Nanobody designs against bacterial ribosomal protein uL24

Target, large ribosomal subunit protein uL24: MQKKLHIKKGDTVVVIAGNSKGQKGRVLEVIRKTDRAIVEGVNMMKKHTKPNAEAPQGGIIEREAPVHISNLMLVDPKTGEATRVGKKLNDDGKLVRISKKTGEEIK

Starting nanobody (VHH): QVQLQESGGGLVQPGGSLRLSCAASGFTSSITMMRWYRQAPGEEREFVAFIDYQLRITNYADSVKGRFTISRDNGKNTLYLQMNSLKPEDTAVYFCVAEDRGLRTSWGQGTQVTVSS

Folding the sequences together gives this model.
Amino acid sequence: MQKKLHIKKGDTVVVIAGNSKGQKGRVLEVIRKTDRAIVEGVNMMKKHTKPNAEAPQGGIIEREAPVHISNLMLVDPKTGEATRVGKKLNDDGKLVRISKKTGEEIK
Amino acid sequence: QVQLQESGGGLVQPGGSLRLSCAASGFTSSITMMRWYRQAPGEEREFVAFIDYQLRITNYADSVKGRFTISRDNGKNTLYLQMNSLKPEDTAVYFCVAEDRGLRTSWGQGTQVTVSS
Repeated sequence: MQKKLHIKKGDTVVVIAGNSKGQKGRVLEVIRKTDRAIVEGVNMMKKHTKPNAEAPQGGIIEREAPVHISNLMLVDPKTGEATRVGKKLNDDGKLVRISKKTGEEIK
Repeated sequence: QVQLQESGGGLVQPGGSLRLSCAASGFTSSITMMRWYRQAPGEEREFVAFIDYQLRITNYADSVKGRFTISRDNGKNTLYLQMNSLKPEDTAVYFCVAEDRGLRTSWGQGTQVTVSS
């Protein structure tokens, strides 16, 4: 049975623990196998990289390293506050994510 | 620790304008975002606007969108709220709030805005 994750690609999140605590960004990728996410601008680490479009010469570049989802909370899109995620049925009968702080839908 | 002091409140007629200021002092380099809240007599505090320094975004409560503008000075130590087209419903104590990298929040003491003919 597939594990249910509280975040998805495109969410804005904040790191709540560890060396990256307080850093915020948009989720670029969710790695379900390890329960981690790549978050834009968060957990920047040096990486030995072969030549590619971003680093034509290769070498050492800074890239986002994965962050475990247990260290991430969603940022309420209306108020900018960190919030836990709830669920409710919308007017169309679809289950949607909501901010527990405001009740606002998290798309 | 961040300390916040609001100013610029006062009495204004409907349709008028005010600019609120929030001076931040202390460890202001750790501030990651700032917000305005307001509280009318007998009501709960309500969100007004935020500016996020990391994500470089702003947003507003629907009731003030298009009339209020949140901004800051270049040094990040003064937050502003430009309030135009003021209505009696905007009457409240306005609070400045800062969030730092440790996810701690600091609140100012508030400044009274009264919109009355």

The site had two parts. One comprised the target's strand residues Thr12, Val14, Val15 and Gly22 to Gly25, with loop residues Ile16 and Lys21. The other was its loop from Pro77 to Glu81, along with Glu104. The starting nanobody met the first through CDR2 and CDR3, and the second through CDR1, CDR2 and the framework. Numbering is sequential along each chain, without an antibody scheme. All structures and effects on binding described here were computed, and none was measured.

Design 1. F50L ranked far worse than the starting nanobody, which remained the current lead. Phe50 in CDR2 had packed against the target's Lys78, Thr79 and Gly80. With leucine, no reliable pose emerged, so the smaller side chain may have given this loop too little support in the starting background.

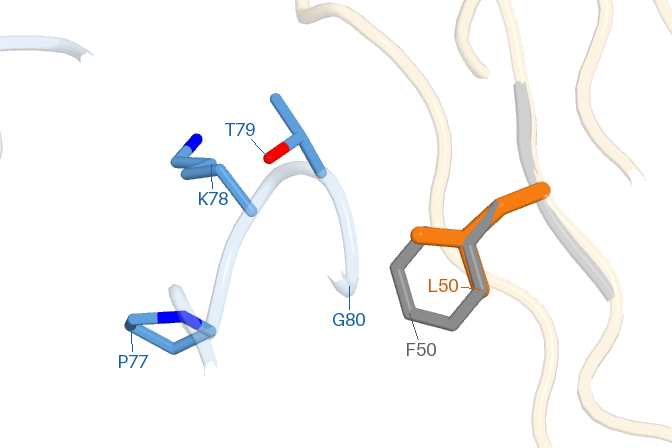
F50L laid onto the earlier pose beside target Pro77 to Gly80, with the old side chain gray, the new one orange and target residues blue. In every panel, a dashed line is a polar contact in that particular model; some don't hold up in repeat predictions, and the text doesn't count them.

Design 2. R101F+G102E improved the modelled interface and became the current lead. In CDR3, Arg101 had only grazed target Lys21, Gly22 and Gln23, whereas Phe101 packed on Gly22. A flat ring plausibly suits the backbone that glycine leaves exposed. Glu102, like the glycine before it, hardly reached target Lys21, and binder Lys65 no longer lay near the like-charged target Lys78. The two replacements' contributions could not be separated here.

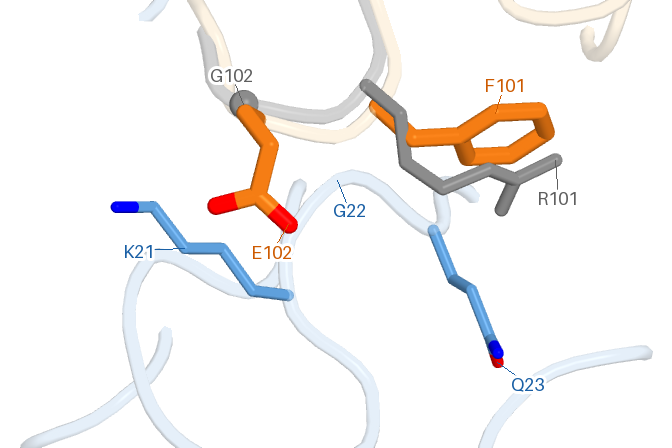
R101F+G102E beside target Lys21, Gly22 and Gln23.

Design 3. L103M ranked about level with the current lead and was not kept. Leu103 in CDR3 had packed on target Ile16 and Lys21, while methionine lay against Val14 and Ile16. The backbone of binder Tyr60 also gained a hydrogen bond to target Lys78. Either flexible hydrophobic side chain seemed to suit this greasy patch.

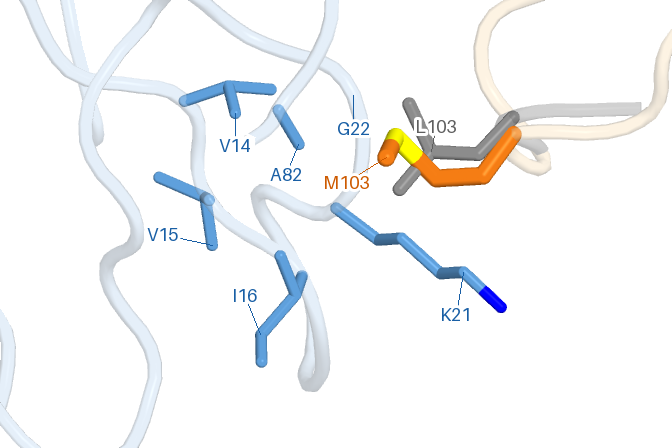
L103M with target Val14, Val15, Ile16, Lys21, Gly22 and Ala82.

Design 4. With F50R+L103Y, predicted binding was far weaker, and the pair was dropped. No dependable pose remained to compare with the packing of Phe50 on target Lys78 to Gly80 and of Leu103 on Ile16 and Lys21. Arginine may have been repelled by Lys78, or tyrosine may have been too bulky.

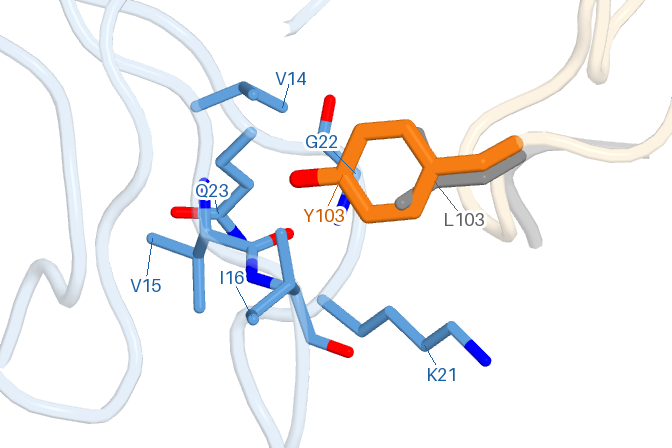
L103Y laid onto the earlier pose, near target Val14 to Ile16 and Lys21 to Gln23.

Design 5. T105N scored above the current lead and took its place. Neither threonine nor asparagine at this CDR3 position made steady contact with the target. Elsewhere, the backbone of binder Tyr60 gained a hydrogen bond to target Lys78, although binder Lys65 again approached that positive charge. The contacts did not clearly explain the gain, which may have come from an effect on CDR3's shape.

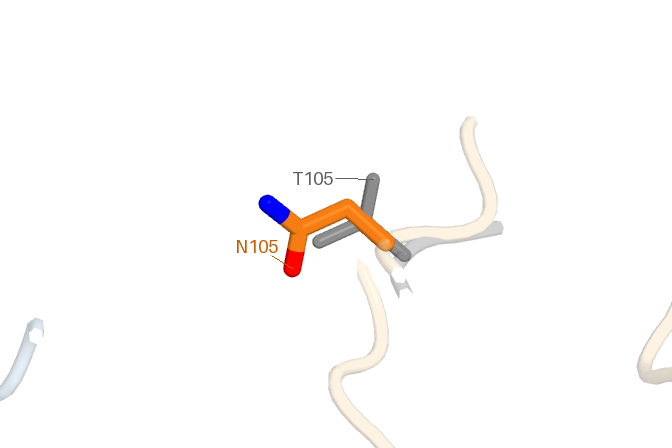
T105N, with no target residue close enough to be drawn.

Design 6. F50S+E102Y was predicted to bind far worse and was discarded. In the current lead, Phe50 covered target Lys78 to Gly80, and Glu102 by now formed a salt bridge with target Lys21. The variant could not be placed with confidence. Serine offers little packing surface and tyrosine has no negative charge, so either loss could have mattered.

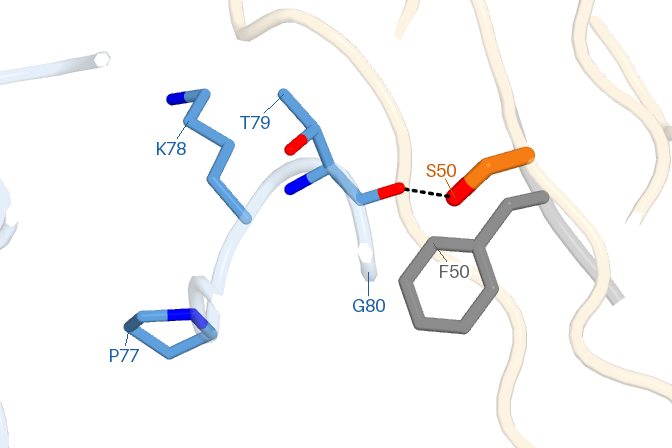
F50S beside target Pro77 to Gly80.

Design 7. F50L, now tried on the current lead, left predicted binding about unchanged and was not adopted. Leu50 packed only on target Thr79, where the ring had also covered Lys78 and Gly80. Binder Asn59 gained a hydrogen bond to the Lys78 backbone, and binder Lys65 lost its like-charge contact. The contrast with design 1 suggested that the revised CDR3 made the ring dispensable.

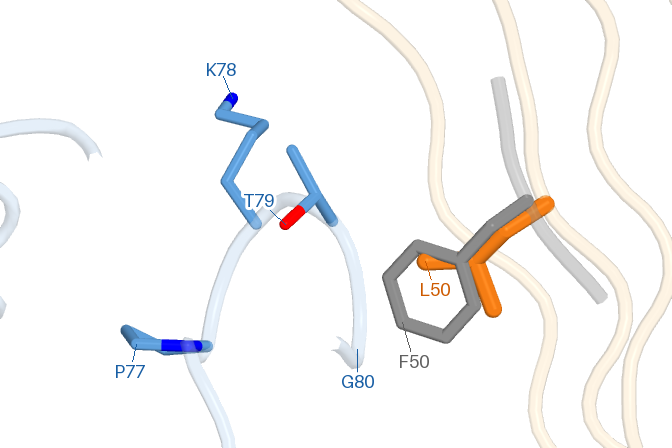
F50L with target Pro77, Lys78, Thr79 and Gly80.

Design 8. The reversion F101R ranked worse, and phenylalanine stayed. In the current lead, Phe101 both packed on target Gly22 and shared a backbone-to-backbone hydrogen bond with it. Arginine merely brushed Lys21 and Gly22, and new packing of binder Leu103 on target Val14 did not compensate. This supported a contribution from Phe101 to the gain in design 2.

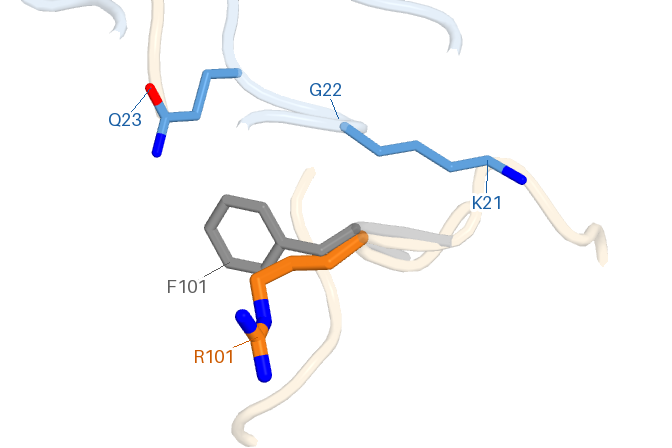
F101R beside target Lys21, Gly22 and Gln23.

Design 9. The modelled interface deteriorated sharply with F101P, which was rejected. Proline kept neither the packing nor the hydrogen bond at target Gly22, and binder Gln54 stopped packing on target Lys24. Binder Asn59 and Leu103 gained packing on target Lys78 and Val14, respectively. Proline lacks an amide hydrogen and constrains the backbone, which may explain why it fared worse than arginine.

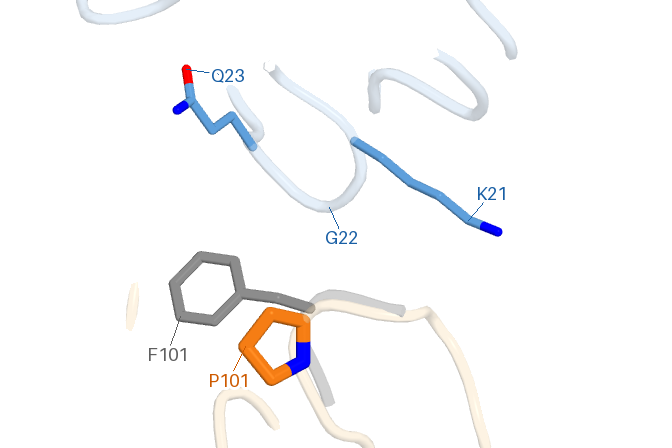
F101P beside target Lys21, Gly22 and Gln23.

Design 10. M33L+E102G scored below the current lead and was set aside. Met33 in CDR1 had packed on target Gly80, but leucine made only glancing contact with Gly80 and Lys24. Glycine at 102 removed the salt bridge to target Lys21, and binder Tyr60 lost its bond to target Lys78. The missing charge pair was a plausible cause, though it was not isolated.

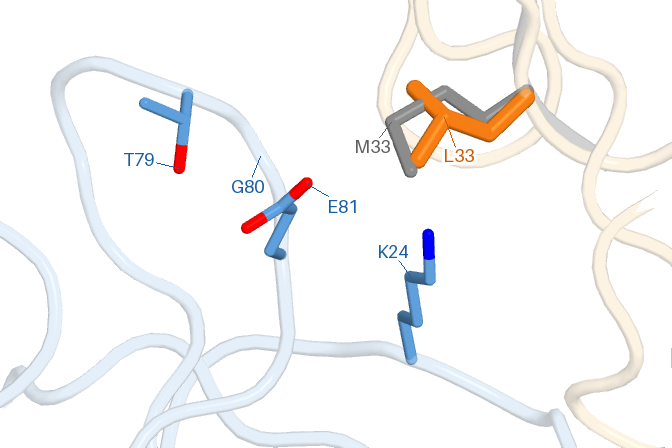
M33L with target Lys24, Thr79, Gly80 and Glu81.

Design 11. Q54N+F101R ranked far worse and was not carried forward. Gln54 in CDR2 had hydrogen-bonded to the backbone of target Gly22 and Lys24 and packed on Lys24. Asparagine, one methylene shorter, scarcely reached Gly22, while Arg101 again lost the ring's contacts. Since F101R alone had cost less, the shorter reach at 54 probably added to the loss.

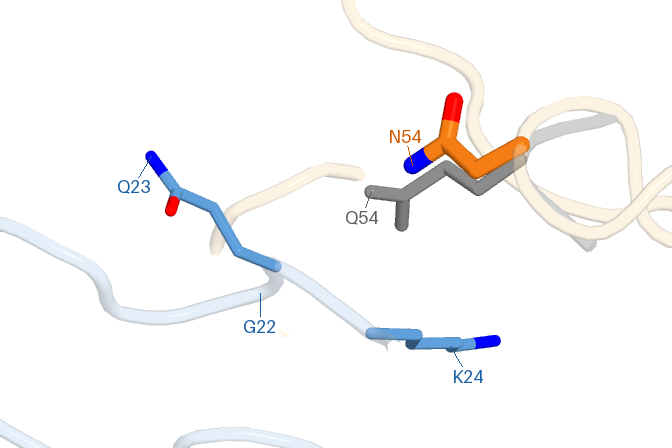
Q54N beside target Gly22, Gln23 and Lys24.

Design 12. Predicted binding was much weaker with M33D+L55D, and the current lead stood. Met33 had rested on target Gly80, and Leu55 in CDR2 on target Thr12 and Lys24. The variant gave no trustworthy pose. Burying short, charged side chains at packing positions was probably costly, even with a lysine nearby.

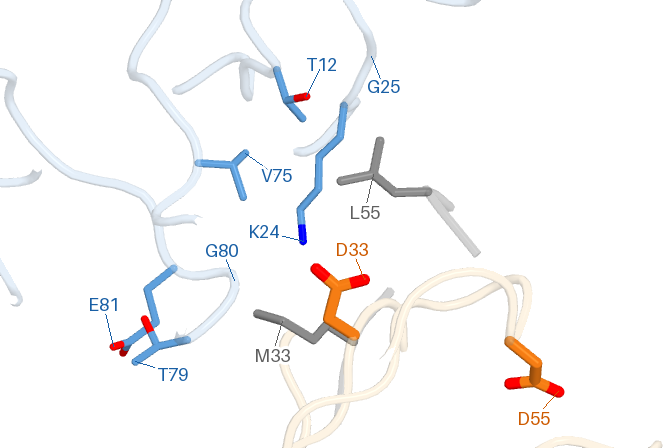
M33D+L55D laid onto the earlier pose, near target Thr12, Lys24, Gly25, Val75 and Thr79 to Glu81.

Design 13. F101Y+L103T scored far below the current lead and was dropped. Phe101 had engaged target Gly22, while Leu103 packed on Ile16, Lys21 and Gly22. With no convincing pose for the variant, the cause stayed uncertain. Threonine may have been too small and polar for the patch, or tyrosine's hydroxyl may have fitted poorly.

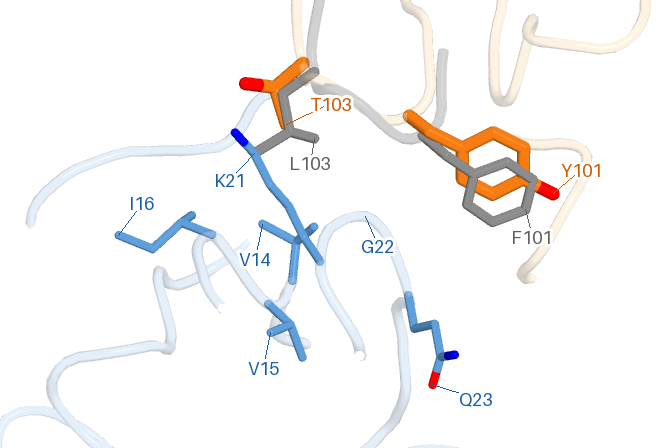
F101Y+L103T near target Val14 to Ile16 and Lys21 to Gln23.

Design 14. M33A+F50L was predicted to bind better and became the current lead. Both positions gave up their packing on the target loop, with Ala33 just grazing Lys24 and Leu50 skimming Lys78 to Gly80. Binder Arg35 in CDR1 gained hydrogen bonds to the backbone of target Thr79 and Gly80, though it lost its salt bridge with Glu81 and came near the like-charged Lys24. Binder Tyr60 lost its bond to target Lys78. As F50L alone had been neutral on the same lead, the gain pointed to M33A or the combination, perhaps through making room for Arg35.

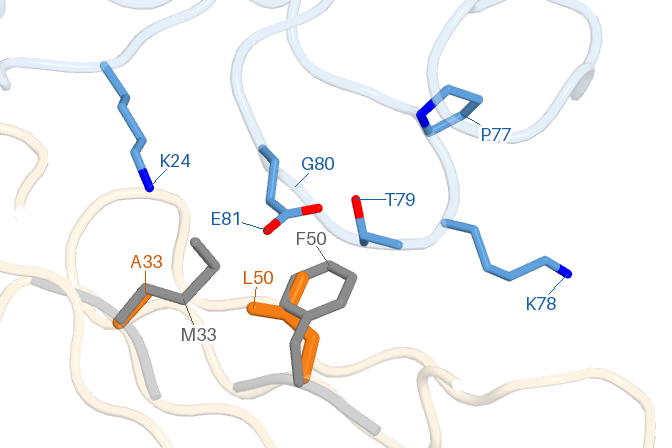
M33A+F50L with target Lys24 and Pro77 to Glu81.

Design 15. Q54N+F101R, repeated on the new lead, ranked worse and was not kept. Asn54 retained the backbone hydrogen bond and packing at target Lys24, but lost glutamine's bond to Gly22 and its packing on Gln23. Arg101 again made only marginal contact with target Lys21 and Gly22. The surviving Lys24 contacts may explain the milder loss than in design 11.

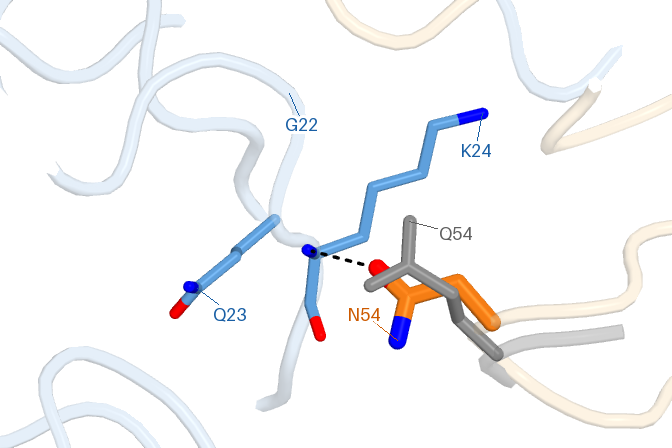
Q54N with target Gly22, Gln23 and Lys24.

Design 16. L55E made the modelled interface deteriorate greatly and was rejected. Glutamate exchanged leucine's packing on target Thr12 and Lys24 for a hydrogen bond to the Gly25 backbone. It formed no salt bridge with Lys24, and binder Glu99 lost its own. The position appeared to need hydrophobic surface more than another acid.

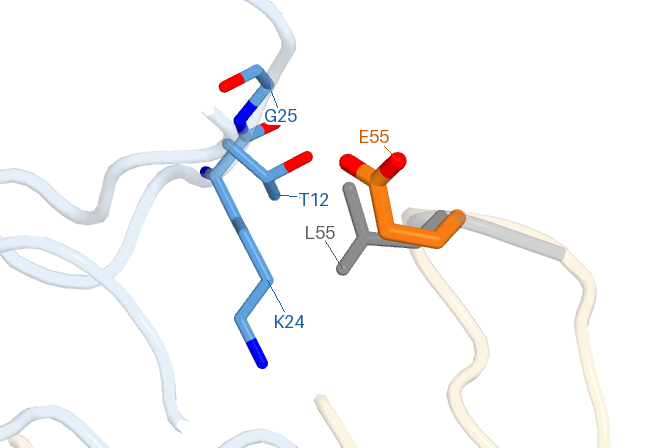
L55E beside target Thr12, Lys24 and Gly25.

Design 17. L50T+E99M was predicted to bind far worse, leaving the current lead in place. Thr50 packed on target Thr79, which leucine had only skimmed, but methionine in CDR3 could not keep Glu99's salt bridge to target Lys24. Binder Arg35 regained its salt bridge with target Glu81 while losing its bond to Gly80, and binder Tyr60 bonded to target Lys78 again. Binder Gln54 and Phe101 lost packing on target Gln23 and Gly22, respectively. Removing the acid was a likely cause, though it was not tested alone.

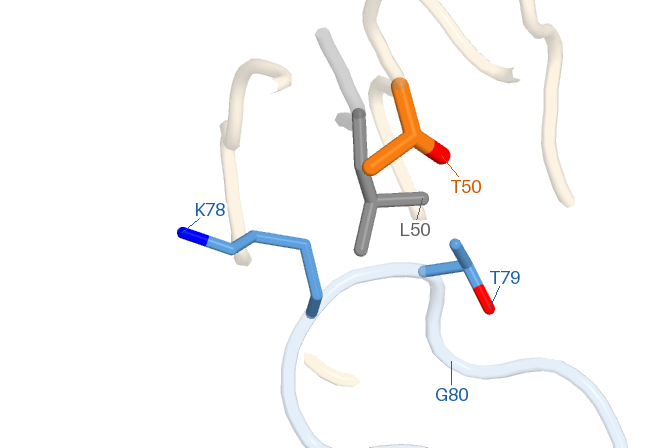
L50T beside target Lys78, Thr79 and Gly80.

The best overall was design 14, carrying M33A+F50L+R101F+G102E+T105N. It ranked far better than the start and had a confidently predicted interface.

Final nanobody: QVQLQESGGGLVQPGGSLRLSCAASGFTSSITAMRWYRQAPGEEREFVALIDYQLRITNYADSVKGRFTISRDNGKNTLYLQMNSLKPEDTAVYFCVAEDFELRNSWGQGTQVTVSS

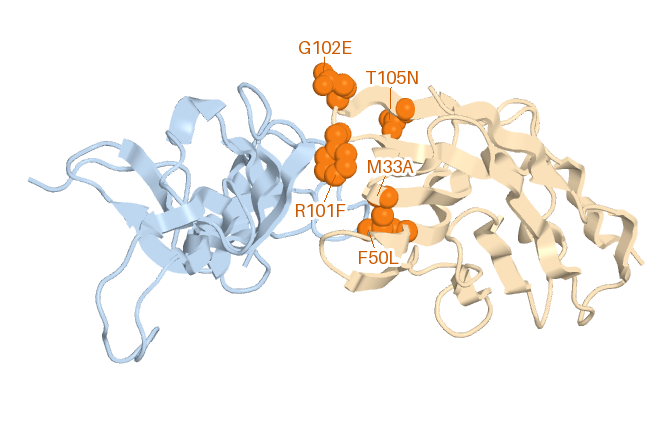
The final complex, with the target pale blue, the binder pale orange and side chains that differ from the start as orange spheres.

The predictions favored a binder that gripped the target's Lys21 to Lys24 stretch with well-placed acids and close packing. Binder Asp52 and Glu99 paired with target Lys24, and binder Glu102 with target Lys21. Phenylalanine at 101 lay on target Gly22, and glutamine at 54 had the length to bond to the backbone of both Gly22 and Lys24. Hydrophobic side chains suited position 55, against target Thr12 and Lys24, and position 103, where leucine or methionine covered the patch around target Ile16.

At the target's Pro77 to Glu81 loop, the models relied on hydrogen bonds from binder Arg35, Tyr37 and Asn59, packing from Phe47, and a salt bridge from Asp62 to target Lys78. These residues were never varied. Alanine at 33 with leucine at 50 was favored once CDR3 had been revised, and asparagine at 105 helped without steady contact.

The predictions argued most directly against glutamate at 55 and proline or arginine at 101. On the weaker evidence of paired replacements, they also disfavored shortening Gln54, removing the acids at 99 or 102, and placing polar or charged side chains at 33, 50 or 103.